The target is a HIT domain-containing protein from Candidatus Nealsonbacteria, possibly a single domain of it: MKKGFVNLKNARRGEYSKVIEEIQKTGKCPFCKENFKYHKKPIYKRRGSWLLTNNSWPYKNSETHLIILGEEHKENFSEITSKDLEAIRFLANWAIKKFKIKGGAVATRFGDTNYTGASVSHIHFHIISPQKKRSVNFPIG

The starting binder is an antibody Fv: VH: QVQLQESGPGLVAPSQSLSITCTVSGFSLKYSIINWVRQPPGKGLEWLGMITASGTTYYNSALKSRLSISKDNSKSQVFLKMNSLHTDDTARYYCAREFAYIWAYWGQGTTLTVSS VL: DIVLTQSPASLSASVGETVTITCRASGNVDYALAWYQQKQGKSPQLLVYSIANLEDGVPSRFSGSGSGTQYSLKINSLQPEDFGSYYCQHSSPSSTTFGGGTKLEIK

Predicted structure:
Amino acid sequence: MKKGFVNLKNARRGEYSKVIEEIQKTGKCPFCKENFKYHKKPIYKRRGSWLLTNNSWPYKNSETHLIILGEEHKENFSEITSKDLEAIRFLANWAIKKFKIKGGAVATRFGDTNYTGASVSHIHFHIISPQKKRSVNFPIG
Amino acid sequence: QVQLQESGPGLVAPSQSLSITCTVSGFSLKYSIINWVRQPPGKGLEWLGMITASGTTYYNSALKSRLSISKDNSKSQVFLKMNSLHTDDTARYYCAREFAYIWAYWGQGTTLTVSS
Amino acid sequence: DIVLTQSPASLSASVGETVTITCRASGNVDYALAWYQQKQGKSPQLLVYSIANLEDGVPSRFSGSGSGTQYSLKINSLQPEDFGSYYCQHSSPSSTTFGGGTKLEIK
């Protein structure tokens, strides 16, 4: 029995959860071409098989919330190669310079979304920087 | 290393059918979108169609009745078939990998000549 | 389907000149507008994605710009290797279209 590419239990409420629910009905990866209609932000930079873009629904209190996303659908961290990490590092550093990020976090969730709380099983890396004097929650679970 | 390579018959008679194979390596076809494009001699690029990761196909509306795209994930191959060939179908045929609307990887192309 | 009207269809220029190629869209392309270079006898190569972002390895003399329905590729200080054909492209979830192309030739 195959799990879907999105996890409705983990989706934030409001418009985001309605979008995720529609994607789950299709059984298709939300980062694939036919579902990319839910992403309205530009691709800022590519390196290797990875790209950098904005999160369309940034976390509360974030000043900057970017996503580093792989062209290959991978779900587990064991699938991330040394070449992948080089591309991810490059994109993160490029983003820090481009968006003048003074501090923040680079974070990812991997594996079973019932354990991680991730909305999407396709592994992706968040770059998050908070608004002044605010904090951003990045729940695991 | 991401690679795509087209192979086809080279020369085909009018009214016959074309079958071109795009063989890919360095990435998983299962999760990939592959587009087909042709370019007649001295002319521009014309999109023919695509196959998505799930196997859904989309076609140029002007050519849709003659086109069929399929794939075999286990062989890392995508197939373009075109029926009822005309001499205007003479072109170089390319496959290209797409992600996030971006086509960073193209095959070298294969030439089809439709001639009696 | 979006139609891309690219102009000019051909252009003669000398090494060292600056040229601009335009691409007009019949509707909203969001950020899914790209530019490709095709040298004689070769496959197209990605130059610019998401309107203005240069692909790695592309010289900085290339720049993309535009908004709404009007987009441009600018090439500053042309070099011999820049001669060839250029195409704008829009992709949507269910289709892709190319501009008619611009052939850039040595004057």

Binder residues are labelled VH or VL and numbered sequentially along each chain, not by an antibody scheme. Nothing here has been measured: all structures and effects on binding are computed.

The site is rich in basic side chains. The target's Lys33 pairs with VH Glu98, while its stretch from Lys40 to Arg47 meets acidic VL residues and offers backbone hydrogen bonds. CDR-H3 covers a hydrophobic patch made of the target's Phe36, Ile43, Leu51 and Leu69. Nearby, the target's Glu71 and Glu72 pair with VH Arg97.

## Mutant 1: VH Ser54

This mutant has histidine in place of VH Ser54, which rests against the target's Lys28. The substitution is predicted to be neutral and is not kept. Histidine also reaches the target's Phe5 and Cys32, but this broader contact brings no evident gain.

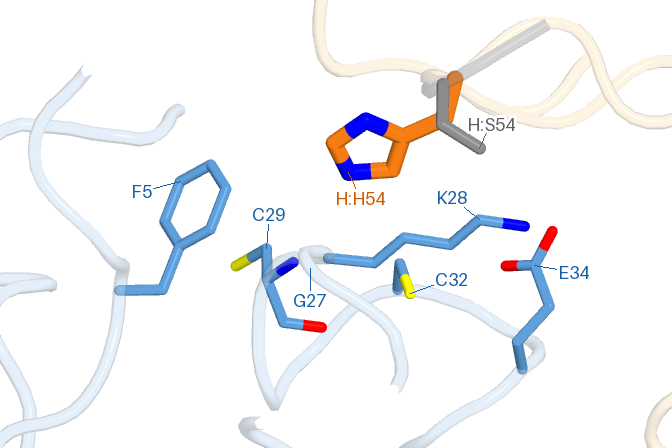
Histidine (orange) in place of VH Ser54 (gray), with target residues in blue, including Phe5, Lys28 and Cys32. Each close-up shows one of several predicted models, with close polar atoms joined by dashes; the text goes by what most predictions agree on, which may be fewer bonds.

## Mutant 2: VH Phe99 and Tyr101

Lysine in place of VH Phe99 comes with alanine in place of VH Tyr101. The phenylalanine lies on the target's Leu51, Leu69, Gly70 and Glu71, and the tyrosine on its Lys33 and Phe36.

The pair is predicted to destabilize the complex severely and is dropped. The binder can no longer be placed reliably. Stripping two rings from a largely hydrophobic patch while introducing a charge is a plausible cause, though the two effects cannot be separated.

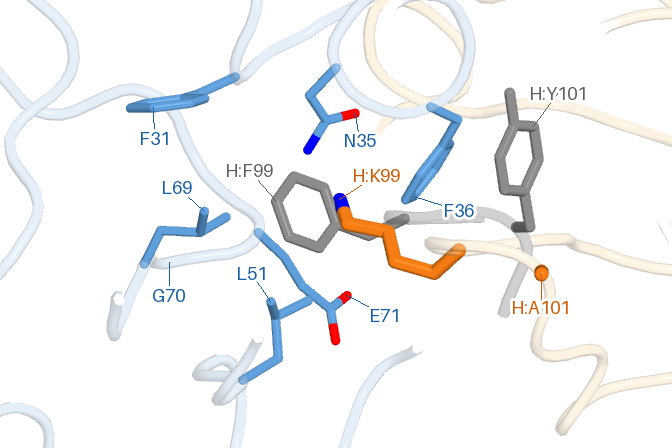
Lysine in place of VH Phe99 and alanine in place of VH Tyr101, with target residues including Phe36, Leu51 and Leu69.

## Mutant 3: VH Ser54

Glutamine goes in place of VH Ser54, the neighbour of the target's Lys28. Predicted binding is essentially unchanged, so serine stays. Glutamine only grazes the target's Lys2, Lys28 and Glu34, apparently finding no firm partner.

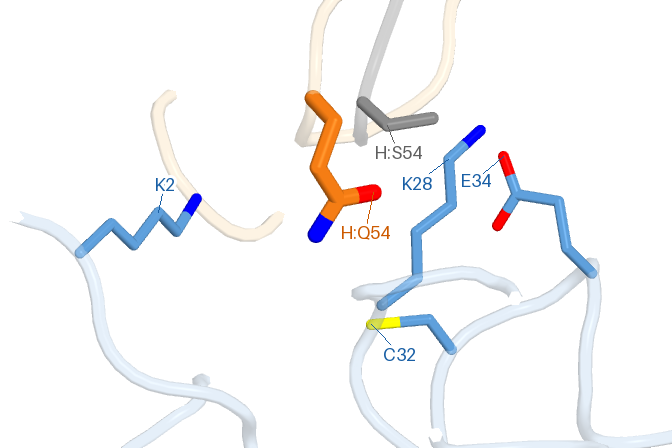
Glutamine in place of VH Ser54, with the target's Lys2, Lys28, Cys32 and Glu34.

## Mutant 4: VL Ser50

Here leucine stands in place of VL Ser50, which touches the target's Ile43 and hydrogen-bonds to its backbone. The mutant is predicted to bind far more weakly and is set aside. No dependable binding geometry emerges. Leucine lacks the hydroxyl and is probably too bulky so close to the target's main chain.

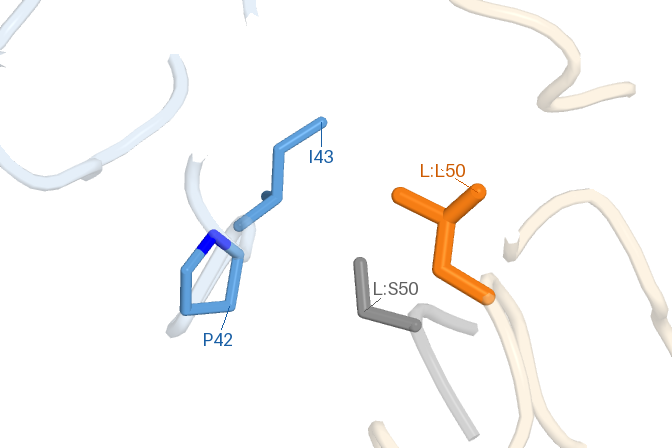
Leucine in place of VL Ser50, with the target's Pro42 and Ile43.

## Mutant 5: VL Asp56

The substitution is glutamate in place of VL Asp56, which forms salt bridges with the target's Lys45 and Arg47. Its predicted effect is neutral, and aspartate remains. Glutamate keeps only the Arg47 bridge. Elsewhere, several contacts with the target's Lys33 disappear, and VL Pro93 meets its Lys37. Retaining the negative charge may matter more here than the exact pairing.

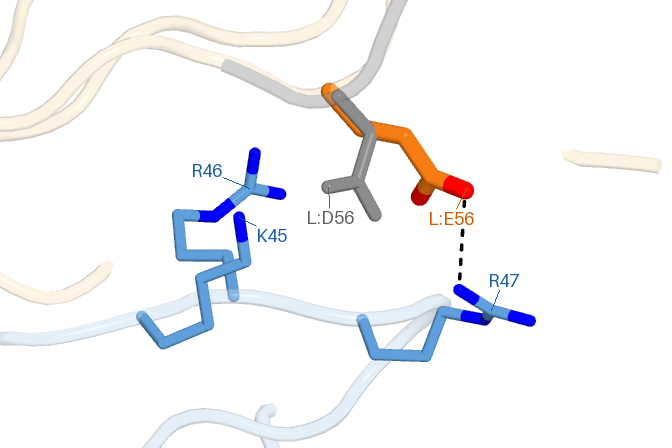
Glutamate in place of VL Asp56, with the target's Lys45, Arg46 and Arg47.

## Mutant 6: VL Asn53

This mutant carries glutamine in place of VL Asn53, which hydrogen-bonds to the backbone of the target's Ile43 and leans on Tyr44. It is predicted to bind about as tightly as the start and is not kept. The longer amide still touches Tyr44 but loses the hydrogen bond, and VL Asp30 loses its bridge to the target's Lys40. The asparagine's bond therefore seems to contribute little overall.

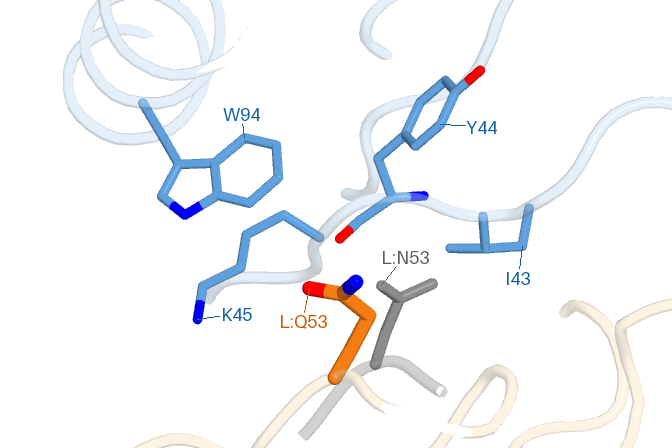
Glutamine in place of VL Asn53, with the target's Ile43, Tyr44, Lys45 and Trp94.

## Mutant 7: VL Asn53

Serine in place of VL Asn53 shortens the side chain facing the target's Ile43 and Tyr44. This is predicted to be beneficial, and the mutant becomes the best design so far.

Serine hydrogen-bonds to the backbone of both residues. VH Phe99 also gains contact with the target's Phe31, and VL Pro93 with its Lys37. A compact hydroxyl probably fits against this stretch of main chain better than either amide.

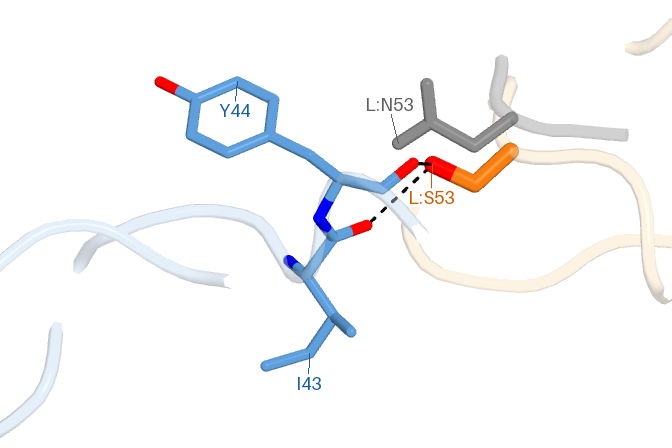
Serine in place of VL Asn53, with the target's Ile43 and Tyr44.

## Mutant 8: VL Ser94

With VL Ser53 carried forward, aspartate goes in place of VL Ser94, which only brushes the target's Lys33. The substitution is predicted to be neutral and is left behind. Aspartate makes no lasting contact with the target, suggesting that an added acid needs a partner within reach, even at a basic site.

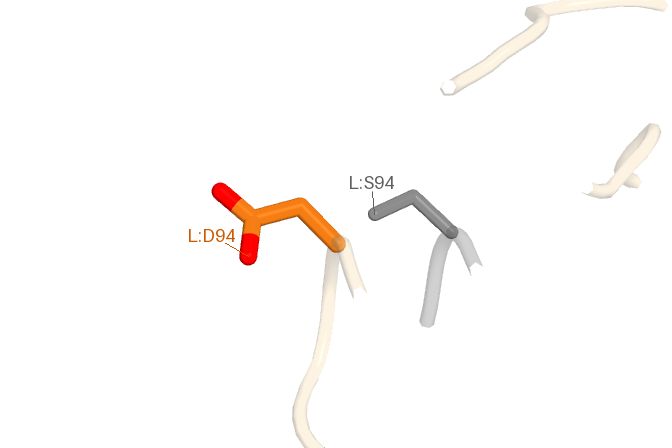
Aspartate in place of VL Ser94, with no target residue near enough to draw.

## Mutant 9: VH Thr52 and Ala104

Valine in place of VH Thr52 accompanies methionine in place of VH Ala104. In the best design so far, the old residues make glancing contact with the target's Glu34 and Arg46, respectively. The complex is predicted to be about as stable as before, and neither substitution is kept. Each new side chain sits more fully against its neighbour, but nonpolar contact with these charged residues may be worth little.

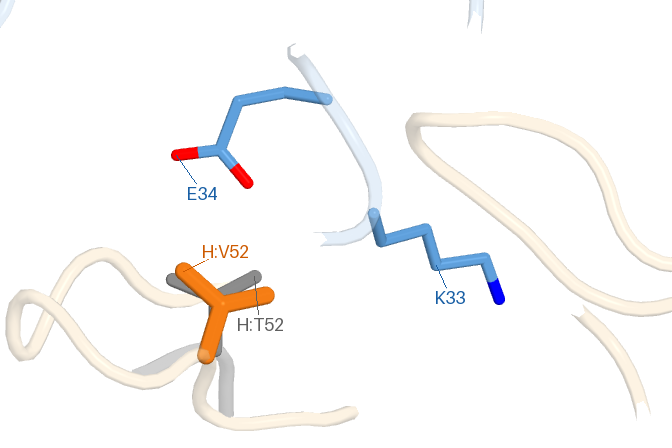
Valine in place of VH Thr52, with the target's Lys33 and Glu34.

## Mutant 10: VL Glu55

This mutant has tryptophan in place of VL Glu55, the salt-bridge partner of the target's Arg46. The substitution is predicted to be deleterious, so glutamate stays.

The ring lies against Arg46 but cannot balance its charge. VH Arg97 now sits close to that arginine and loses its bridge to the target's Glu72. Lost charge pairing and added repulsion probably outweigh the new packing.

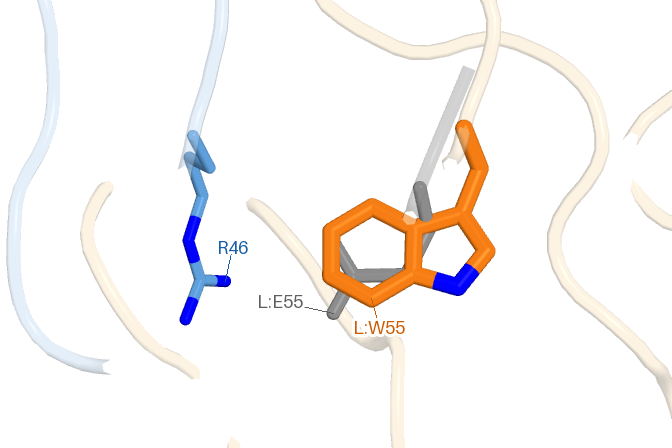
Tryptophan in place of VL Glu55, with the target's Arg46.

## Mutant 11: VL Tyr49

Aspartate goes in place of VL Tyr49, a framework residue that spans the target's Ile43, Lys45 and Arg46 and hydrogen-bonds to the Arg46 backbone. Much weaker binding is predicted, and the mutant is dropped. Its modelled placement is too uncertain to assign contacts. Although the charge looks suitable, aspartate is probably too short to replace the ring's packing or reach the backbone.

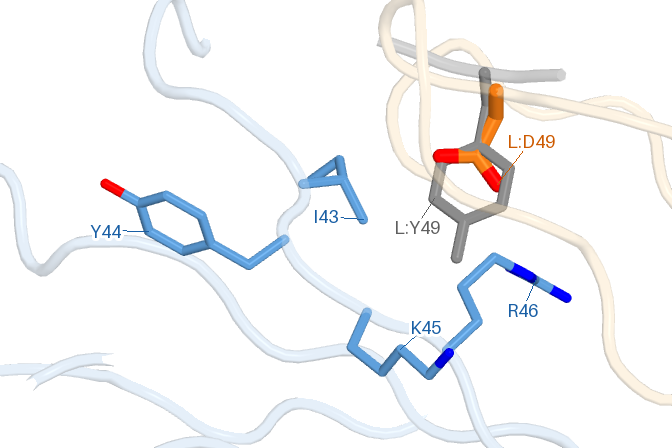
Aspartate in place of VL Tyr49, with the target's Ile43, Tyr44, Lys45 and Arg46.

## Mutant 12: VL Ser53

Here aspartate stands in place of VL Ser53, which bonds to the backbone of the target's Ile43 and Tyr44. It is predicted to destabilize the complex greatly, so serine is retained.

Aspartate scarcely meets either residue, and VL Ser50 loses its packing on the target's Pro42 and Ile43. Missing hydrogen bonds are unlikely to be the whole reason, since glutamine also lacks them and is tolerated. The extra cost may come from forcing a carboxylate, which cannot donate a hydrogen bond, near backbone carbonyls.

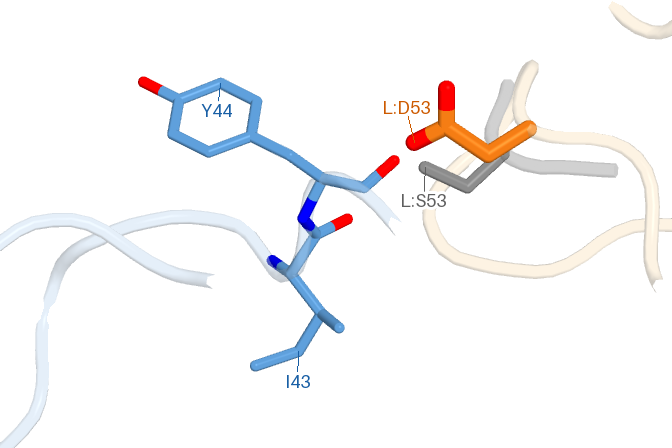
Aspartate in place of VL Ser53, with the target's Ile43 and Tyr44.

## Mutant 13: VH Ile33

Valine in place of VH Ile33 trims one carbon from a side chain resting on the target's Lys33. The mutant is predicted to bind more tightly and becomes the best design so far.

Valine keeps that contact, while new hydrogen bonds link VL Ser91 to the target's Lys33 and VH Ser54 to its Lys28. The smaller residue may let neighbouring loops settle around these lysines.

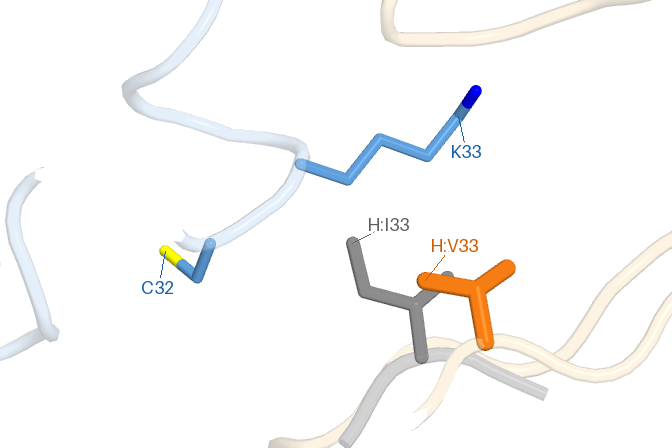
Valine in place of VH Ile33, with the target's Cys32 and Lys33.

## Mutant 14: VH Ser54 and Ala100

On top of VH Val33 and VL Ser53 come histidine in place of VH Ser54 and leucine in place of VH Ala100. VH Ser54 hydrogen-bonds to the target's Lys28, and the alanine touches its Phe36 and Ile43. Together the substitutions are predicted to stabilize the complex, and both are carried forward.

Histidine contacts the target's Phe5, Lys28 and Cys32, and leucine its Phe36 and Leu51. New hydrogen bonds join VH Ser32 to the target's Glu71 and VH Arg97 to its Ser49. Histidine alone is neutral in mutant 1, which points to leucine filling the hydrophobic patch more fully. However, the background differs and leucine is never tried alone, so the gain may need both.

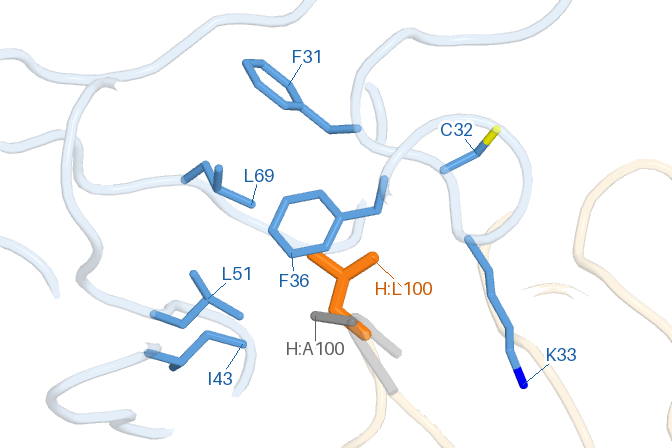
Leucine in place of VH Ala100, with target residues including Phe36, Ile43, Leu51 and Leu69.

## Mutant 15: VH Ser28 and Tyr31

Threonine in place of VH Ser28 is paired with histidine in place of VH Tyr31. The serine now just skims the target's Glu72, while the tyrosine lies across its Glu71, Glu72 and His73. The combination is predicted to be neutral and is not adopted. Threonine has no persistent contact and histidine touches only Glu72, so this part of the interface seems tolerant.

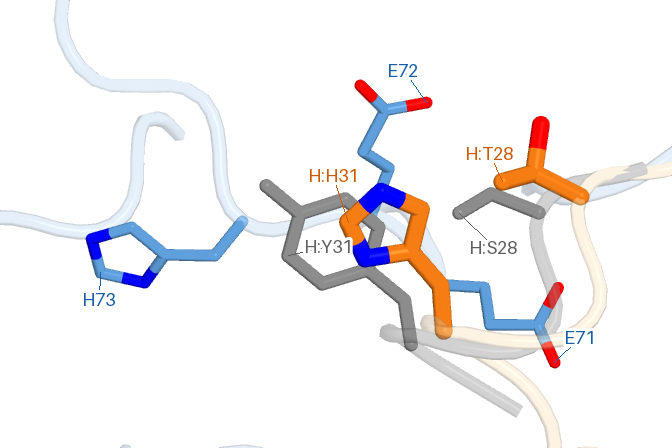
Histidine in place of VH Tyr31 and threonine in place of VH Ser28, with the target's Glu71, Glu72 and His73.

## The resulting design

The best design overall is mutant 14: VH: QVQLQESGPGLVAPSQSLSITCTVSGFSLKYSVINWVRQPPGKGLEWLGMITAHGTTYYNSALKSRLSISKDNSKSQVFLKMNSLHTDDTARYYCAREFLYIWAYWGQGTTLTVSS VL: DIVLTQSPASLSASVGETVTITCRASGNVDYALAWYQQKQGKSPQLLVYSIASLEDGVPSRFSGSGSGTQYSLKINSLQPEDFGSYYCQHSSPSSTTFGGGTKLEIK

It carries VH Val33, His54 and Leu100 with VL Ser53. It is predicted to bind far more tightly than the start, through a confidently modelled interface.

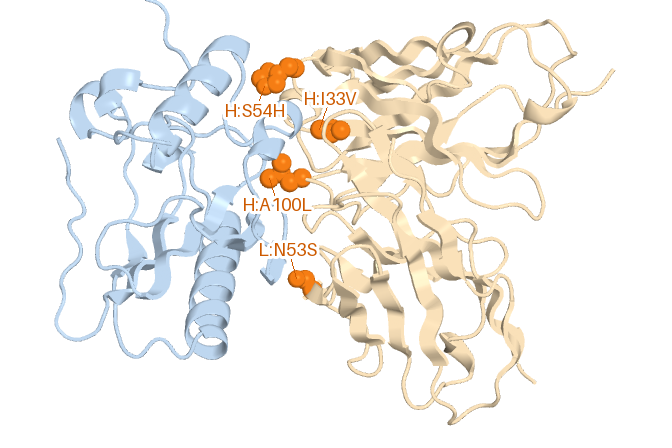
The final complex, with the target pale blue, the binder pale orange and the side chains that differ from the start as orange spheres.

## What this target wants

The predictions favor aromatic and aliphatic side chains at VH 99 to 102, covering the target's Phe36, Ile43, Leu51 and Leu69. Along the target's backbone from Ile43 to Arg46, they favor tyrosine at VL 49 and small hydroxyl side chains at VL 50 and 53. Beside the target's Lys33, valine is preferred to isoleucine at VH 33.

Acids appear best placed where they meet a specific basic target residue: VL 55 with Arg46, VL 56 with Arg47 and, though never varied, VH 98 with Lys33 and VL 30 with Lys40. VH 28, 31, 52, 54 and 104 and VL 94 look more permissive.

The predictions argue against bulk at VL 50, aspartate at VL 49 or 53, trading the VL 55 acid for a large ring, and replacing VH Phe99 and Tyr101 together with charged and small residues.